The target was a DksA C4-type domain-containing protein from Bacillaceae.

Target sequence: MYESIRHELLVMRDELKQSLYRNTASTNPQVRQYIQDDLDDVERALLKLEIGVFGVDESTGAQIPYHKLSALPTARTEEEIMYH

Starting antibody Fv, with heavy (HC) and light (LC) chains each numbered sequentially: VH: EVQLVESGAEVKKPGASVKVSCKASGYTFTSSFIHWVRQAPGQRLEWMGWISPDSGETKYSQKFQDRVTITRDTSASTAYMELSSLRSEDTAIYYCARLLVRLSRSSSNTLSLRLDYWGQGTLVTVSS VL: QSALTQPASVSGSPGQSITISCTGTSSNIGKYNFVSWFQQHPGKAPKLMLYDVSTRPSGVSSRFSGSKSGNTASLTISGLQAEDEADYYCSSLAGFLGWVFGGGTKLTVL

Folding the sequences together gives this model.
């Protein structure tokens, strides 16, 4: 059901890991922290897929609808995806 | 107050089936997974499977997958575990337990997983 | 089915600290940070004492602490009390919300 999302997350993870690698010694520490935060988000989403809890709202325990998850696969809550 | 109340003890003959119920109260039933775990006399806890009450999705332990069926009735806030083709080795206390998936209390954005509330247990005795 | 290895029994005197080990594999304890510890008194359902390796549920004494290193998780009980005498089980995520349990450790308070 989530194969397209999983593929996107794997690509994002690889890109973020490459970005950290390229930005080791000469990168502003704040920029490195932002990249690490994004990688942590992607890794968490991949963990949720691996263990079978992808799309579970971490505040309420309710399932987030697929179309919202596809828009922001790293979301922890449905509120995070909220209409913009 | 969160409670999981299981059905009463059962005595079965080999080859029969048993269906244990687990009624949840004090929380939104569809917001948490229900796991089934058994404990034979003097033995370890043994995970049997789970159900998502929201989607109805299930996962079974490889040991039990051919004989166990886990279902739910969301209108009754109740999960069920049915074990078929009973053998004497199936004599055990059968527990349901709630799994929470939530934000970790640590400073990281790590998941938290816990089997926090358990039913009182249902003794199933299989004897000829 | 993989099982976690615990000592069969541990004993200590009131006021002492004891540690119960729980050894798994790189597929469970070594892979995930989802280790739980349960206390079980005779005739009772298991009670969650620790989850996520080291987190205490509300109402569980700070005398209970947890850690892990590699494939081994540990439960430490400090200030041992008579009421701590029980069976203790570890559990670990083993993938897709599947759980594996240890064989249990009988704690005796002398």
């Amino acid at each position: 059901m989530y194969e397209s999302i999983r593929h996107e997350l794997l690509v994002m993870r690889d890109e973020l890991k490459q970005s950290l690698y390229r930005n080791t010694a000469s990168t502003n520490p704040q920029v490195r922290q932002y990249i690490q935060d994004d990688l942590d988000d992607v890794e968490r989403a991949l963990l949720k897929l691996e263990i079978g809890v992808f799309g579970v709202d971490e505040s309420t325990g309710a399932q987030i609808p697929y179309h919202k998850l596809s828009a922001l696969p790293t979301a922890r809550t449905e509120e995070e995806i909220m209409y913009h | 107050e969160v409670q999981l109340v299981e059905s009463g003890a059962e005595v079965k003959k080999p080859g029969a089936s048993v269906k244990v119920s687990c009624k949840a109260s004090g929380y939104t039933f569809t917001s948490s997974f229900i796991h089934w775990v058994r404990q034979a006399p003097g033995q370890r806890l043994e995970w049997m499977g789970w159900i998502s009450p929201d989607s109805g999705e299930t996962k079974y332990s490889q040991k039990f997958q051919d004989r166990v069926t886990i279902t739910r009735d969301t209108s009754a806030s109740t999960a069920y575990m049915e074990l078929s083709s009973l053998r004497s080795e199936d004599t055990a206390i059968y527990y349901c337990a709630r799994l929470l998936v939530r934000l970790s209390r640590s400073s990281s954005n790590t998941l938290s997983l816990r089997l926090d509330y358990w039913g009182q247990g249902t003794l199933v005795t299989v004897s000829s | 089915q993989s099982a976690l290895t615990q000592p069969a029994s541990v004993s200590g005197s009131p006021g002492q600290s004891i540690t119960i080990s729980c050894t798994g594999t790189s597929s469970n304890i070594g892979k995930y940070n989802f280790v739980s510890w349960f206390q079980q008194h005779p005739g009772k359902a298991p009670k969650l004492m620790l989850y996520d390796v080291s987190t205490r549920p509300s109402g569980v004494s700070s005398r209970f602490s947890g850690s892990k290193s590699g494939n081994t998780a540990s439960l430490t009980i400090s200030g041992l009390q008579a009421e701590d005498e029980a069976d203790y089980y570890c559990s670990s995520l083993a993938g897709f919300l599947g759980w594996v349990f240890g064989g249990g450790t009988k704690l005796t308070v002398l």

All structures and binding effects here were computed, and none was measured.

## Trial 1: HC p.Arg102Ile

HC Arg102, in CDR-H3, only grazed the target loop from Glu58 to Gly61. The predicted interaction between the target and the p.Arg102Ile variant suffered, and no reliable pose emerged. A long, positive side chain may suit this polar, acidic stretch better than a branched hydrocarbon.

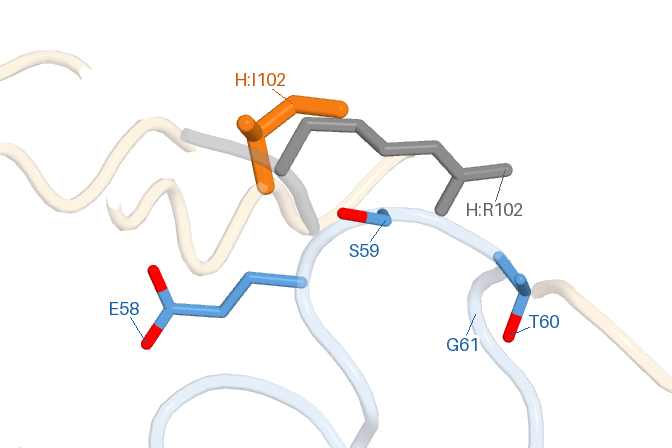
HC p.Arg102Ile overlaid on the earlier pose near target Glu58 to Gly61, with the old side chain gray, the new one orange and target residues blue. Here and below, any dashes link polar atoms that lie close in one sampled model; the text counts only contacts that most of the models share.

## Trial 2: LC p.Leu93Ile

LC Leu93, in CDR-L3, packed against target Ile51. What p.Leu93Ile did, basically, was leave predicted binding as it was. Isoleucine kept that contact, probably because it is similarly greasy. LC Phe34 also reached Ile51, while LC Leu97 lost its backbone hydrogen bond to Ile51 and its packing on target Val53. The change was not kept.

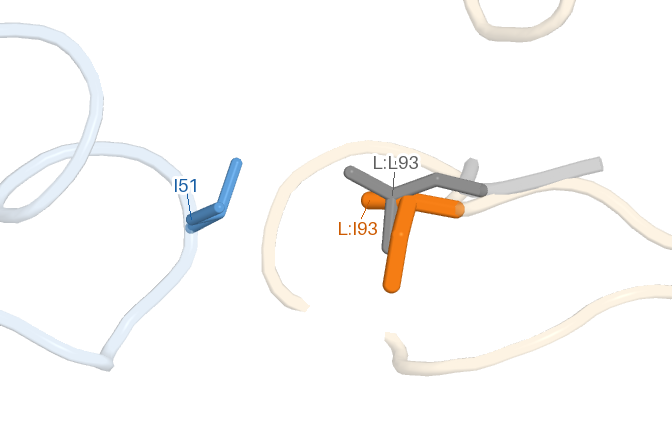
LC p.Leu93Ile beside target Ile51.

## Trial 3: LC p.Tyr32Trp

LC Tyr32, in CDR-L1, lay against Leu47, Glu50 and Ile51 on a target helix and hydrogen-bonded to Glu50. Computationally, the binder carrying p.Tyr32Trp bound less favorably than the best design so far. Its placement was uncertain, but the larger ring may be unable to reproduce both tyrosine's fit and its hydrogen bond.

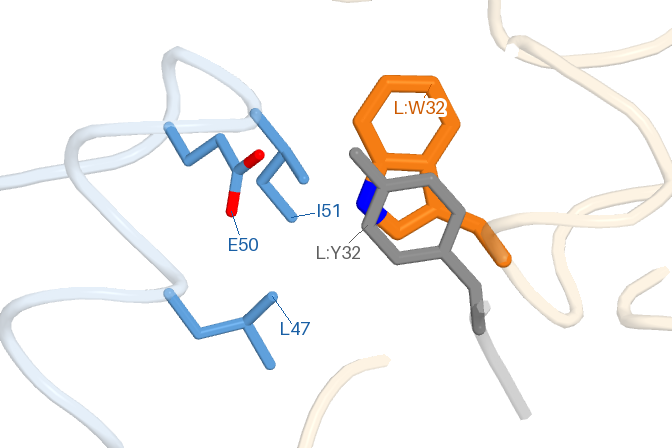
LC p.Tyr32Trp with target Leu47, Glu50 and Ile51.

## Trial 4: HC p.Leu111Glu

HC Leu111, in CDR-H3, rested on target Lys48 and Glu58. Binding-wise, the p.Leu111Glu variant was predicted to be severely impaired, and it had no dependable pose. Although Lys48 is positive, a carboxylate here would presumably sacrifice nonpolar packing and sit uncomfortably close to Glu58.

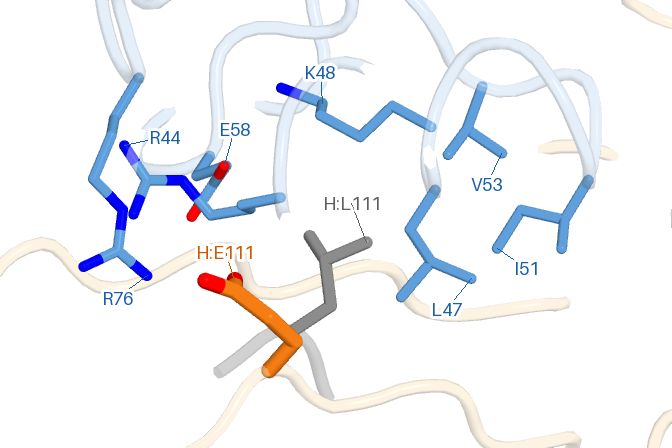
HC p.Leu111Glu overlaid on the earlier pose, amid target residues including Lys48 and Glu58.

## Trial 5: LC p.Tyr32Asn

This change replaced the tyrosine covering target Leu47, Glu50 and Ile51 with a small amide. In the model, p.Tyr32Asn strongly disfavored complex formation, leaving the pose unresolved. Asparagine can hydrogen-bond but lacks the reach and broad face of a ring. Together with the tryptophan result, this suggested that the site needs tyrosine's particular shape and hydroxyl.

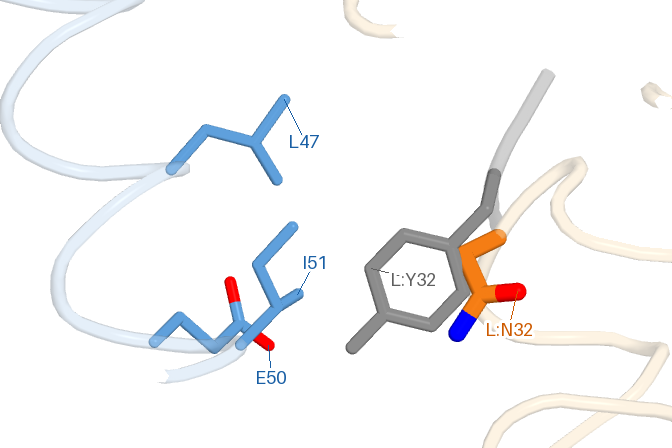
LC p.Tyr32Asn with target Leu47, Glu50 and Ile51.

## Trial 6: HC p.Leu113Asp

HC Leu113, in CDR-H3, made only glancing contact with target Ile51. The computed interaction with the p.Leu113Asp variant suffered badly, and no trustworthy pose was found. So light a contact hardly explained the drop. Leucine may instead support the CDR-H3 conformation, which a short, charged side chain could upset.

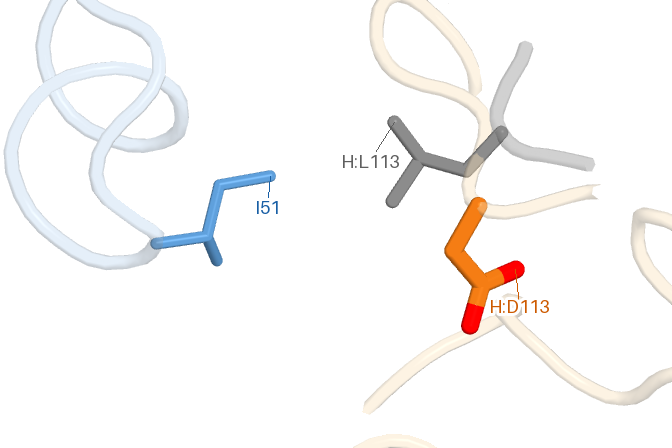
HC p.Leu113Asp overlaid on the earlier pose near target Ile51.

## Trial 7: HC p.Leu103Trp

HC Leu103, in CDR-H3, formed a backbone-to-backbone hydrogen bond with target Glu58 and packed against Glu58 and Arg76. What p.Leu103Trp did, basically, was leave modelled binding about level, so it was not adopted. The indole touched target Lys48, Val53 and Glu58, but the backbone bond disappeared. Other contacts shifted too, with HC Phe33 leaving target Val53 and HC Val101 leaving Val56. Gains and losses plausibly cancelled.

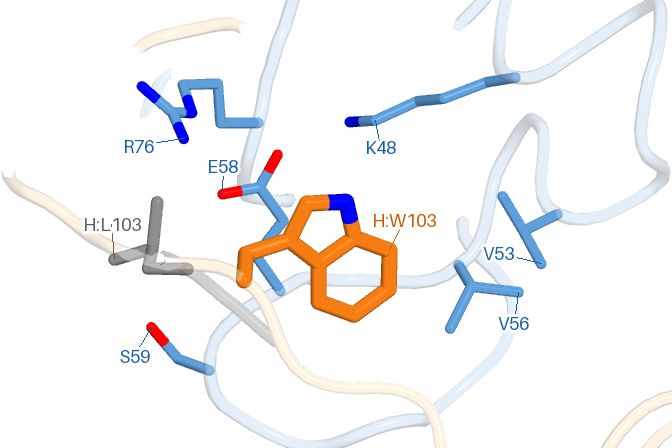
HC p.Leu103Trp among target residues including Lys48, Val53, Glu58 and Arg76.

## Trial 8: HC p.Leu111Tyr

Here the leucine against target Lys48 and Glu58 became an aromatic residue. Computationally, the binder carrying p.Leu111Tyr bound far less favorably than the best design so far and could not be placed with confidence. Since glutamate had also fared badly, the space probably suits a medium-sized aliphatic group, with little tolerance for a polar tip or extra bulk.

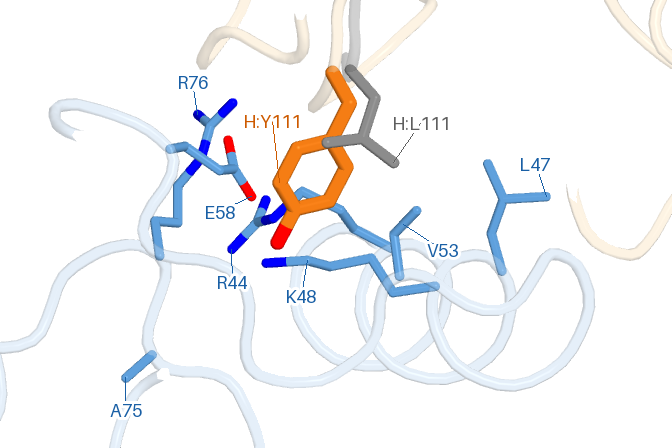
HC p.Leu111Tyr overlaid on the earlier pose, amid target residues including Lys48 and Glu58.

## Trial 9: HC p.Leu113Ser

This change put a small, neutral residue where leucine had brushed target Ile51. Binding-wise, the p.Leu113Ser variant was heavily impaired in the prediction, again without a clear pose. Charge alone therefore seemed unlikely to explain the aspartate result. Both replacements removed hydrophobic bulk, which may be what holds this loop in shape.

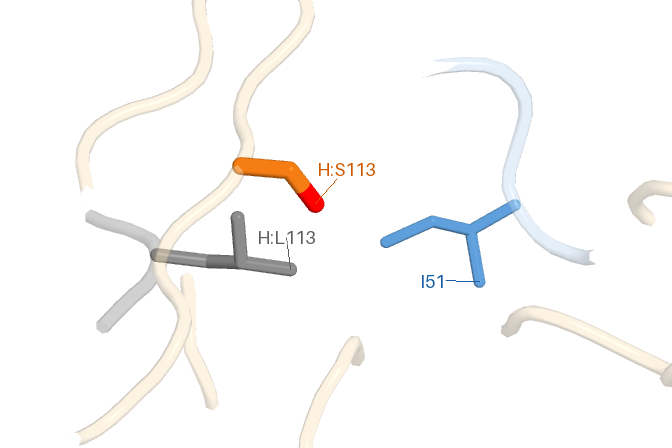
HC p.Leu113Ser near target Ile51.

## Trial 10: HC p.Ser31Asn

HC Ser31, in CDR-H1, packed only against target Gly61. By computation, p.Ser31Asn likely favored complex formation, and this variant became the best design so far. Asparagine hydrogen-bonded to the backbone of target Thr60 and packed along Thr60, Gly61 and Ala62. Its longer, polar side chain appeared well matched to a loop whose small residues leave the main chain accessible.

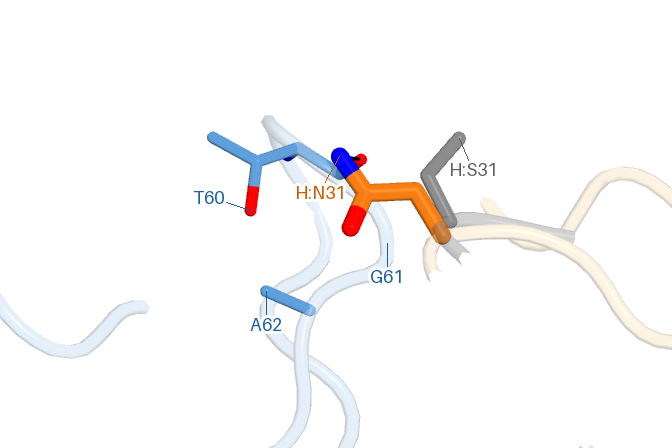
HC p.Ser31Asn against target Thr60, Gly61 and Ala62.

## Trial 11: HC p.Asp54His

HC Asp54, in CDR-H2, had initially hydrogen-bonded to the backbone of target Gln63, but by now it scarcely met that residue. The predicted interaction benefited from p.Asp54His, which was carried forward with HC Asn31. Histidine packed on Gln63, although HC Leu111 lost contact with target Lys48 and LC Phe96 with Ile51. The ring probably offered a broader packing surface, and removing a negative charge near an acidic loop may have helped.

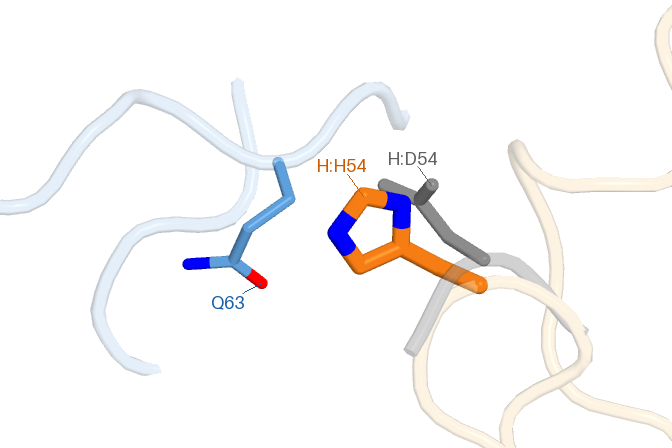
HC p.Asp54His beside target Gln63.

## Trial 12: HC p.Asn31Ser

With HC His54 in place, this change restored the original serine where asparagine had engaged target Thr60, Gly61 and Ala62. What p.Asn31Ser did, basically, was sharply reduce predicted binding. Serine touched only Gly61, and the hydrogen bond to the Thr60 backbone was gone. Asparagine's extra reach thus seemed to matter with either residue at HC position 54, and it stayed.

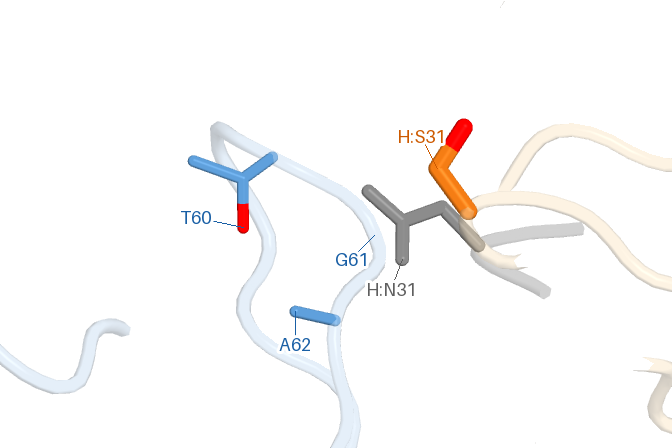
HC p.Asn31Ser against target Thr60, Gly61 and Ala62.

## Trial 13: LC p.Leu93Gln

LC Leu93 still packed on target Ile51. Computationally, the binder carrying p.Leu93Gln bound less favorably than the best design so far. Glutamine merely skimmed Ile51. Given that isoleucine had been tolerated, the likely requirement was a nonpolar partner for this hydrophobic spot, which an amide supplies poorly.

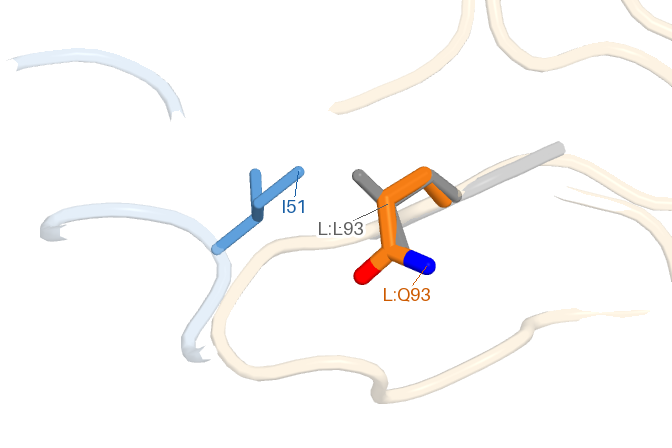
LC p.Leu93Gln beside target Ile51.

## Trial 14: HC p.Ser106Ala

HC Ser106, in CDR-H3, had no persistent contact with the target. Binding-wise, the p.Ser106Ala variant was essentially unchanged in the model and was not retained. Alanine made no lasting contact either, though LC Phe96 regained target Ile51. The hydroxyl apparently contributed little.

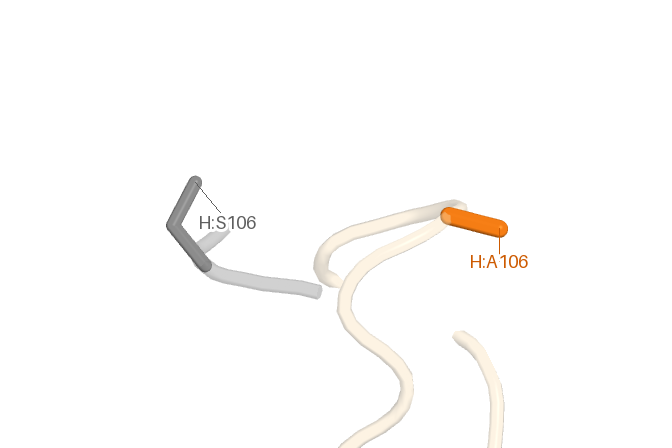
HC p.Ser106Ala, with the old binder overlaid on the new pose and no target residue near enough to draw.

## Trial 15: HC p.Asn109Pro

HC Asn109, in CDR-H3, had hydrogen-bonded to target Arg76 at the start, but now only flanked Asp40, Arg44 and Arg76 loosely. By computation, p.Asn109Pro likely left complex formation unaffected, so asparagine remained. Proline just grazed Arg76. There was probably little contact to lose, and the loop seemed to accept a stiffer backbone here.

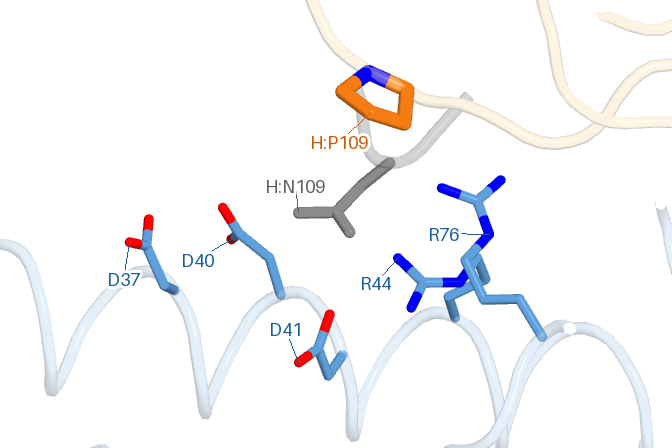
HC p.Asn109Pro near target residues including Asp40, Arg44 and Arg76.

## Trial 16: HC p.Leu103Thr

HC Leu103 packed on target Glu58 and Arg76, with its backbone hydrogen-bonded to that of Glu58. The modelled interaction benefited from p.Leu103Thr, and the change was kept. Threonine preserved the backbone bond and added another hydrogen bond to Glu58. Elsewhere, HC Leu111 regained target Lys48 and LC Phe96 regained Ile51, while HC Arg102 lost a hydrogen bond to the Thr60 backbone. A small hydroxyl-bearing side chain probably suited this charged patch better than the bulk of leucine or tryptophan.

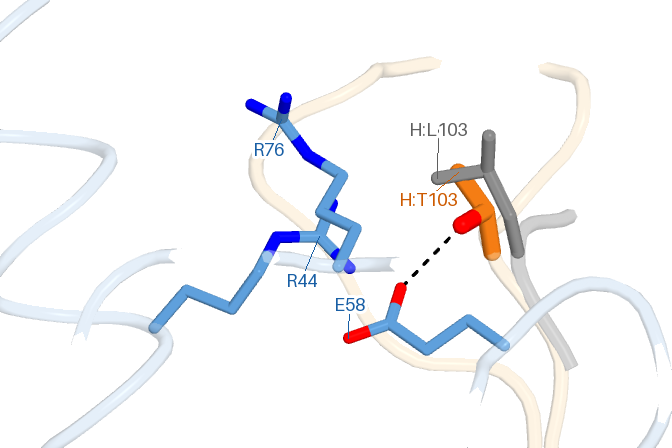
HC p.Leu103Thr with target Arg44, Glu58 and Arg76.

## The resulting design and what the target wants

The best design overall combined HC p.Ser31Asn, p.Asp54His and p.Leu103Thr. It was predicted to bind far better than the starting design, with a confidently modelled interface.

Final sequence: VH: EVQLVESGAEVKKPGASVKVSCKASGYTFTNSFIHWVRQAPGQRLEWMGWISPHSGETKYSQKFQDRVTITRDTSASTAYMELSSLRSEDTAIYYCARLLVRTSRSSSNTLSLRLDYWGQGTLVTVSS VL: QSALTQPASVSGSPGQSITISCTGTSSNIGKYNFVSWFQQHPGKAPKLMLYDVSTRPSGVSSRFSGSKSGNTASLTISGLQAEDEADYYCSSLAGFLGWVFGGGTKLTVL

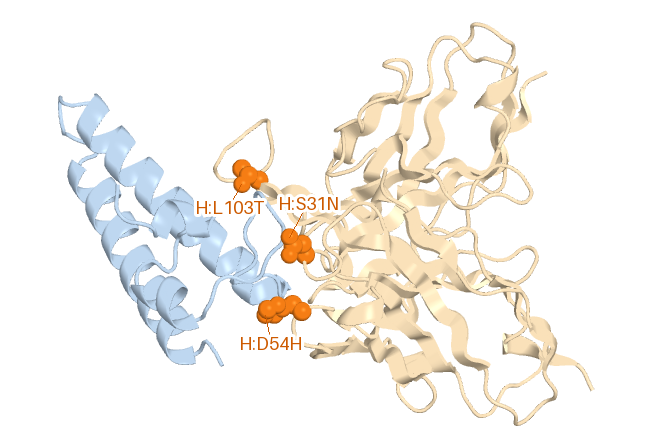
The whole final complex, with the target pale blue, the binder pale orange and side chains that differ from the start as orange spheres.

The predictions favor hydrophobic coverage of target Leu47, Ile51, Val53 and Val56. LC Tyr32 covered the helix while hydrogen-bonding to Glu50, and LC position 93 needed an aliphatic residue such as leucine or isoleucine. LC Phe34, Phe96 and Leu97 and HC Phe33 and Val101 completed this surface, and LC Lys31 formed a salt bridge with Glu50, though none of these was varied.

Along the target loop from Glu58 to Gln63, the predictions favor polar side chains of the right reach: HC Thr103 at Glu58, Arg102 on Ser59 and Thr60, Asn31 at the Thr60 backbone, and His54 on Gln63. They also favor keeping leucine at HC positions 111 and 113, whereas HC positions 106 and 109 each tolerated the one change tried.

The changes to avoid, on these predictions, are charge or aromatic bulk at HC 111, small polar residues at HC 113, a larger or smaller replacement for LC Tyr32, glutamine at LC 93, isoleucine at HC 102, and a return to serine at HC 31.